An isoleucine on a helix of the target, hemerythrin, lay at the centre of the site studied here, with a second isoleucine on the following loop and a leucine and a methionine just beyond. A 63-residue helical minibinder was modelled against this surface and altered one substitution at a time. All structures and binding effects were predicted by computation, and none was measured.

Target sequence: MGFEIPEPFVWDESFMVFYEELDEEHKGLFQACFDMSKDKTSKKALEKFQQVISDHFVNEETYMIRAIYPALMPHKRQHDAFLHKIEDWEAPVSDVDVIFAKDWLVNHIKTTDFKYIGKLYHAKGVTDR

Starting binder sequence: SDREDLADLAIFFFDGKMTFEKAKKIYKRIDKSKLQAFADRLFAGSEEEKAEFLALLERLENQ

In silico complex, binder last:
């Protein structure tokens, strides 16, 4: 049994990682992916998706660095692989590409992100950067 | 704190947003005896990246 892809593709509490800033960013990923799926011909929607993904990965990895999270590098390798996969995408994006992105997000959050629950700092409002 | 400064150096290694000059100032004020334990934990199982991080720190020391 895999993880269901929600339809419509909207974040819900089953994806919660319990770090407020990261959960808000995850909601933004779902929104950008949903927007891309609704206008597959939009280069702007594709570029927005790529941008929010990249920004989120940097911030999430910063949380892991601040916590000296020992699985940072294997987690980051999954992030880098996804970015590399989507960097070649062009509008119009295909249905296969949209399904790939949705499936990747759902499974990455519920498997790899869930491993850091309870192991990071709640860094909202704290700046060590 | 040394923990915060070491994390800042690791962030510099990954994304490079601070200047080399600023990273050198951070490096100069840290307790060098903590570097290996920090790198061993953060880069557990990732020996190439650990070596690259430590090499960056040597560049910060040597200018």
């Amino acid at each position: 049994m895999g993880f269901e892809i929600p339809e419509p593709f909207v974040w819900d509490e089953s994806f919660m990682v319990f770090y407020e800033e990261l959960d808000e960013e995850h909601k933004g990923l779902f929104q950008a992916c949903f927007d891309m799926s609704k206008d597959k011909t939009s280069k702007k929607a594709l570029e927005k998706f790529q941008q929010v993904i990249s920004d989120h990965f940097v911030n999430e990895e910063t949380y892991m660095i601040r916590a000296i999270y020992p699985a940072l590098m294997p987690h980051k390798r999954q992030h880098d692989a996804f970015l590399h996969k989507i960097e070649d995408w062009e509008a119009p994006v295909s249905d296969v590409d949209v399904i790939f992105a949705k499936d990747w997000l759902v499974n990455h959050i519920k498997t790899t992100d869930f491993k850091y629950i309870g192991k990071l700092y709640h860094a909202k409002g704290v700046t060590d950067r | 704190s040394d923990r915060e400064d070491l994390a800042d150096l690791a962030i510099f290694f990954f994304d490079g947003k601070m200047t080399f000059e600023k990273a050198k100032k951070i490096y100069k004020r840290i307790d060098k005896s903590k570097l290996q334990a920090f790198a061993d934990r953060l880069f557990a199982g990732s020996e190439e990246e650990k070596a690259e991080f430590l090499a960056l720190l040597e560049r910060l020391e040597n200018q």

In the starting model, the binder's first helix placed A7, I11 and F14 against target I65, while binder D8 formed a salt bridge with target R66. The binder's third helix brought F38, R41 and L42 onto target I68 and F43 onto target M73. Each round was compared with the reference, meaning the best design up to that point, which was initially the starting binder.

In round 1, the predicted target affinity of variant I30V was similar to that of the reference. Position 30 lay in a binder loop, and neither side chain made steady contact with the target. Removing one methyl group away from the interface apparently mattered little, and the reference was retained.

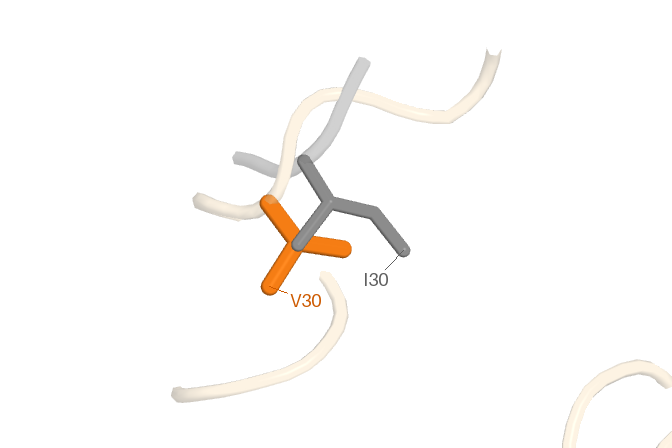
Binder substitution I30V, with no target residue near enough to be drawn; close-ups show the old side chain in gray, the new one in orange and target residues in blue. Each close-up shows one of several predicted models, with close polar atoms joined by dashes; the text goes by what most predictions agree on, which may be fewer bonds.

The L42S variant of round 2 was predicted to bind far less tightly than the reference. From the binder's third helix, L42 had rested against target I65, I68 and L72, a cluster of aliphatic side chains. With serine, no reliable binding arrangement was obtained. A small polar residue would leave much of that cluster uncovered, suggesting that the close nonpolar fit of leucine was important. L42 was kept.

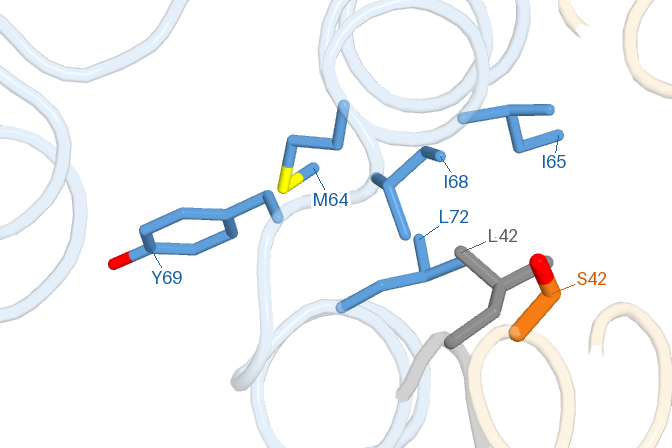
Binder substitution L42S beside target M64, I65, I68, Y69 and L72.

For I11Y in round 3, predicted binding deteriorated sharply. I11, on the binder's first helix, had lain against target T62 and I65, whereas the tyrosine variant could not be placed on the target with confidence. The longer aromatic side chain and its hydroxyl probably fitted poorly where a compact, branched hydrocarbon had sat. The substitution was discarded.

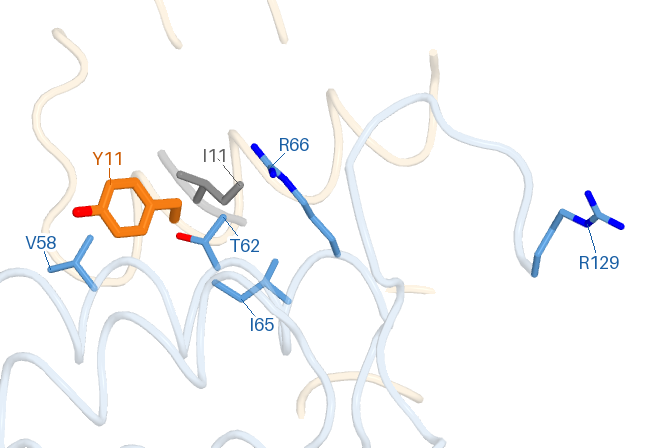
Binder substitution I11Y beside target V58, T62, I65, R66 and R129.

Swapping in L42F in round 4 left a much weaker binder by prediction. The leucine contacts with target I65, I68 and L72 again gave way to an uncertain complex, although phenylalanine is also hydrophobic. Together with L42S, this implied a need for a particular size and shape, with serine too small and polar and a rigid ring probably too bulky. The reference was unchanged.

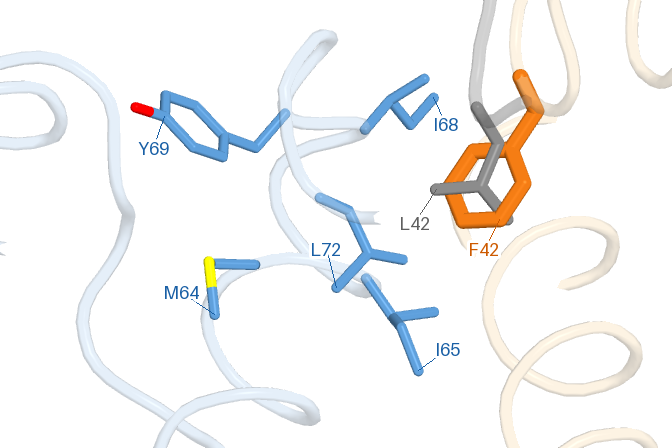
Binder substitution L42F beside target M64, I65, I68, Y69 and L72.

In round 5, variant E49M had a lower predicted affinity than the reference. Both glutamate and methionine, on the binder's fourth helix, contacted target M73. Nearby, the hydrogen bond from binder S46 to target R77 was lost, and the backbone of binder G45 bonded to R77 instead. Removing a negative charge near that arginine may have been unfavorable, although E49 had formed no salt bridge with it and the contacts did not settle the cause. E49 was retained.

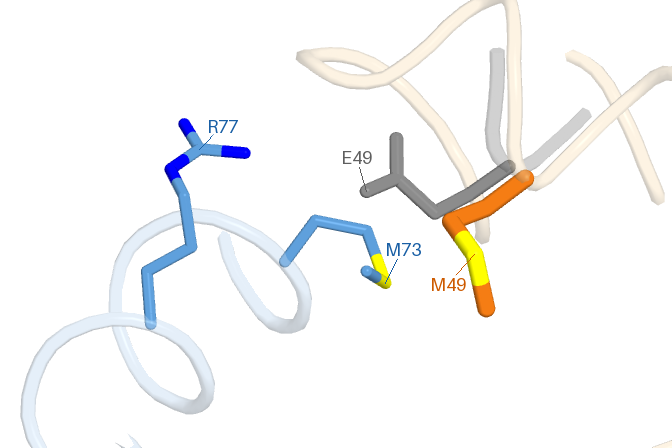
Binder substitution E49M beside target M73 and R77.

The K17A variant of round 6 was predicted to bind about as tightly as the reference. Neither lysine nor alanine at this binder loop position engaged the target consistently, so the long side chain and its positive charge appeared to contribute little. The substitution was not adopted.

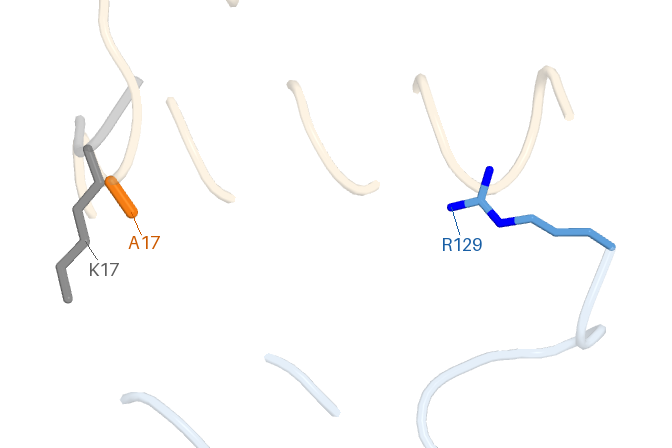
Binder substitution K17A near target R129.

For F14L in round 7, predicted binding persisted essentially unchanged. F14, on the binder's first helix, had contacted target I65, L72, M73 and K76. Leucine lost L72 but kept the others and added a backbone hydrogen bond to K76. The adjacent binder residue D15 also met target V58 and formed a salt bridge with K76, while coming close to the like charge of target E61. These gains and losses may have cancelled, and an aromatic ring did not appear essential here. The reference kept F14.

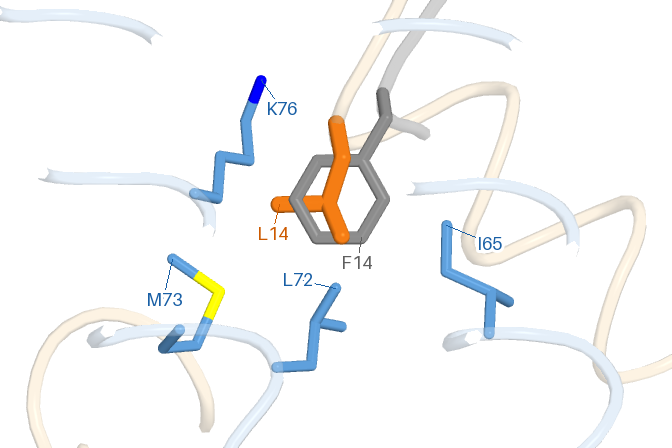
Binder substitution F14L beside target I65, L72, M73 and K76.

Introducing F43V in round 8 gave a far weaker predicted binder. F43, on the binder's third helix, had lain against target M73, and the valine variant yielded no dependable complex. The flexible, sulfur-containing side chain of methionine associates well with a broad nonpolar ring, which valine could not supply. Phenylalanine may also have supported the binder's own fold, and it was retained.

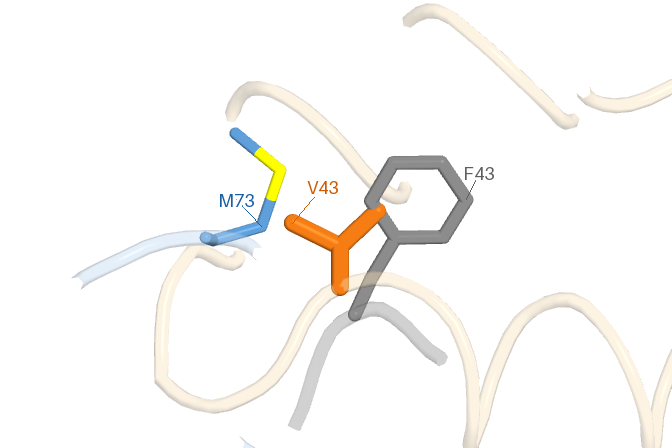
Binder substitution F43V beside target M73, with the variant superimposed on the earlier design's pose.

In round 9, the predicted affinity of variant G45E was far higher than that of the reference. The glycine, in the loop after the binder's third helix, had made no steady target contact. Glutamate lay against target P74 and hydrogen-bonded to target R77 through its backbone, while the bond from binder S46 to R77 disappeared. A similar exchange of bonds had accompanied E49M, so the gain more plausibly came from covering the proline or from restraining a flexible loop. The added negative charge may have suited the neighborhood of R77, but no salt bridge was seen. G45E became the reference.

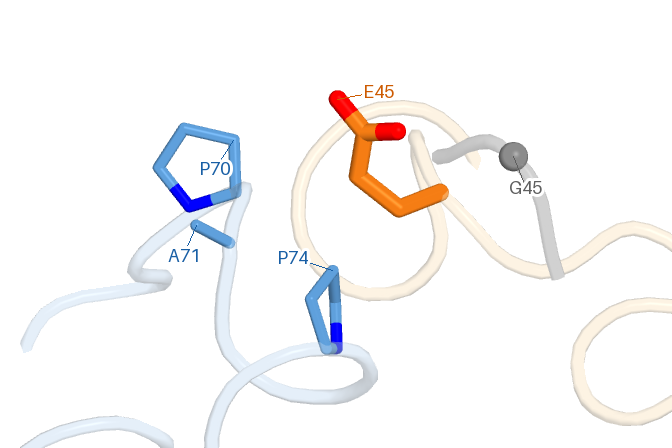
Binder substitution G45E beside target P70, A71 and P74.

The F38N variant of round 10 was predicted to bind less tightly than the new reference. Asparagine preserved the contact that F38 had made from the binder's third helix to target I68, and binder R41 additionally reached target P70. A small polar amide probably shielded the isoleucine less effectively than a phenyl ring, even though the two residues still touched. F38 was kept.

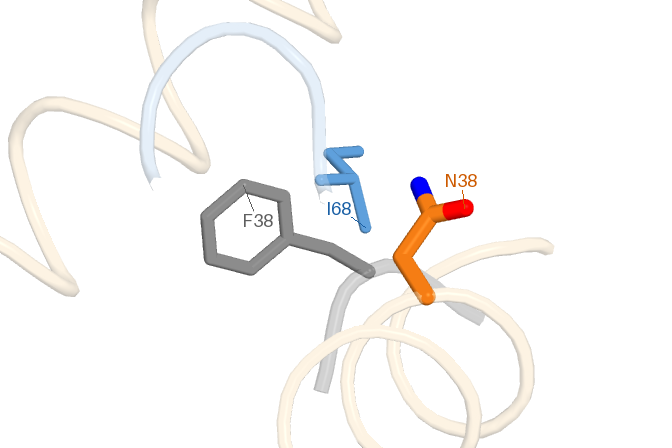
Binder substitution F38N beside target I68.

For R41M in round 11, predicted binding deteriorated severely. R41, also on the binder's third helix, had both rested on target I68 and hydrogen-bonded to its backbone. Methionine kept the nonpolar contact but not the bond. Contacts gained elsewhere, from binder I11 to target T62 and from binder S46 to target R77, evidently did not compensate. The arginine therefore seemed to act as a polar anchor on the target loop, and it was retained.

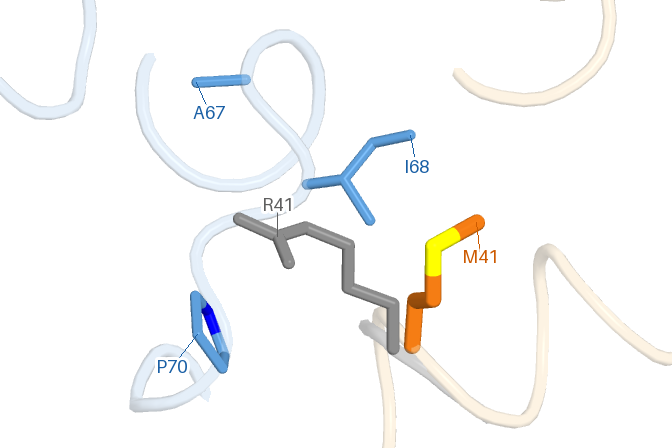
Binder substitution R41M beside target A67, I68 and P70.

Swapping in R3L in round 12 produced a stronger predicted binder. Near the start of the binder's first helix, R3 had hydrogen-bonded to the backbone of target R66 and contacted target I68 and H122. Leucine merely grazed I68, so the contacts did not account for the improvement. Removing a positive charge near R66, or stabilizing the start of the helix, remained possible explanations. R3L was carried forward, making R3L/G45E the reference.

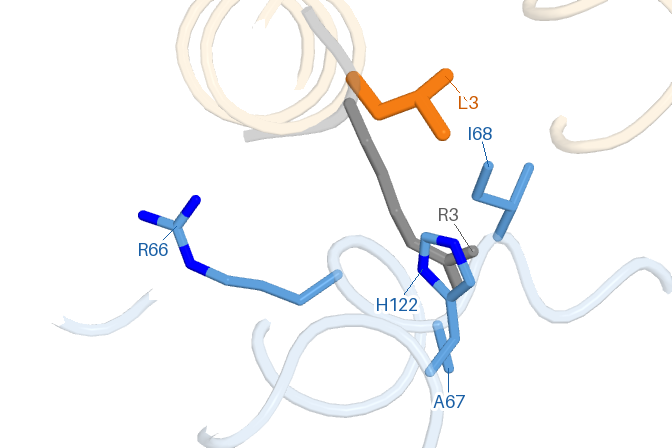
Binder substitution R3L beside target R66, A67, I68 and H122.

In round 13, variant I11E had a far lower predicted affinity than the reference. Like isoleucine, glutamate contacted target I65, and it added a salt bridge with target R66, which also gained a backbone hydrogen bond with binder E4. The cost of holding a carboxylate against a hydrophobic surface probably outweighed these polar gains. Taken with I11Y, the result pointed to a compact, wholly nonpolar side chain at this position, and I11 stayed.

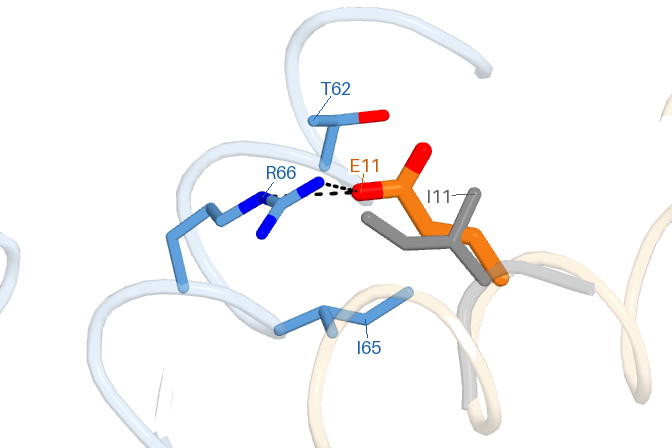
Binder substitution I11E beside target T62, I65 and R66.

The A44W variant of round 14 was predicted to bind much less tightly than the reference. A44, in the binder loop next to E45, had sat against target P70, whereas the tryptophan variant had no well-defined position on the target. Tryptophan can stack favorably on proline, but a spot filled by a methyl group probably lacked room for an indole. The substitution was discarded.

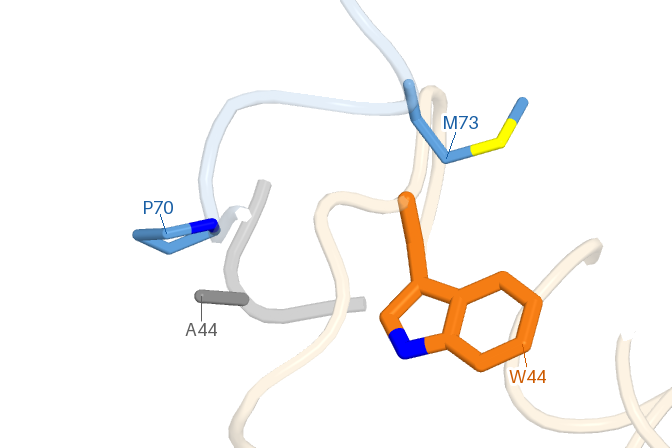
Binder substitution A44W beside target P70 and M73, with the variant superimposed on the earlier design's pose.

For D15F in round 15, predicted binding improved. In the reference, this aspartate on the binder's first helix had no persistent target contact, whereas phenylalanine settled against target V58. The ring probably extended the hydrophobic interface along the target helix, and it also removed a negative charge from the vicinity of target E61. The substitution was adopted, and R3L/D15F/G45E became the reference.

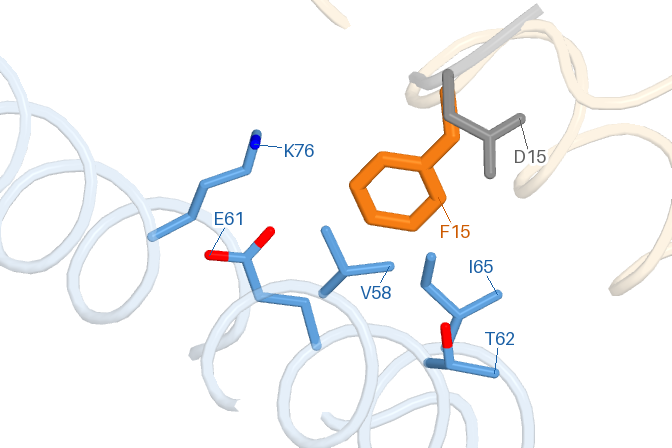
Binder substitution D15F beside target V58, E61, T62, I65 and K76.

Introducing F43H in round 16 left a far weaker predicted binder. The phenylalanine contact with target M73 was replaced by a complex that could not be modelled with confidence. Histidine is aromatic but smaller and more polar, whereas valine had been nonpolar but short. The two results suggested that position 43 needed both bulk and hydrophobicity, and F43 was retained.

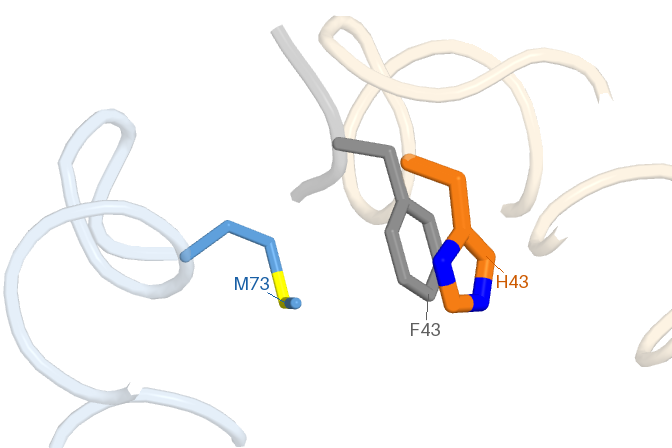
Binder substitution F43H beside target M73.

The best design overall was R3L/D15F/G45E, which was predicted to bind far more tightly than the starting binder. Its interface was modelled with confidence, preserved the original hydrophobic centre and included a salt bridge from binder E4 to target K124.

Final binder sequence: SDLEDLADLAIFFFFGKMTFEKAKKIYKRIDKSKLQAFADRLFAESEEEKAEFLALLERLENQ

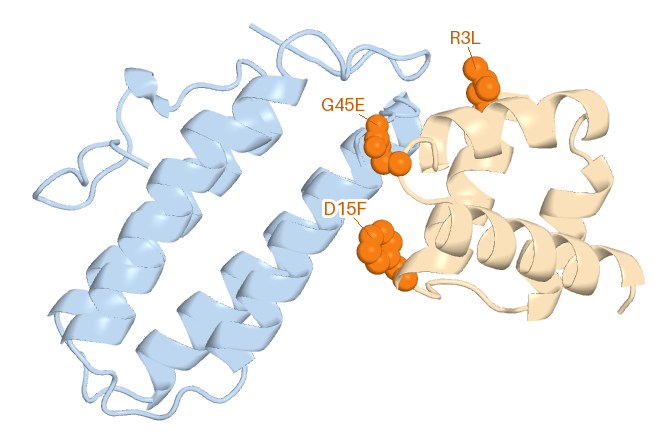
The final complex, with the target in pale blue, the binder in pale orange and the side chains that differ from the starting design as orange spheres.

Overall, the predictions favored a closely fitted nonpolar cover over target I65, I68, L72 and M73. On the binder, this meant compact aliphatic side chains at positions 11 and 42, large hydrophobic rings at 38 and 43, and either phenylalanine or leucine at 14. They also favored arginine at 41 to bond with the backbone of target I68, a small residue at 44 against target P70, and glutamate over methionine at 49. The predicted gains came at the edges, from glutamate at binder position 45 against target P74, phenylalanine at 15 against target V58 and, for less clear reasons, leucine at 3. The changes to avoid were enlarging binder residues 11, 42 or 44, shrinking the rings at 38 or 43, and placing polar or charged groups on the hydrophobic centre, even where they formed a new salt bridge.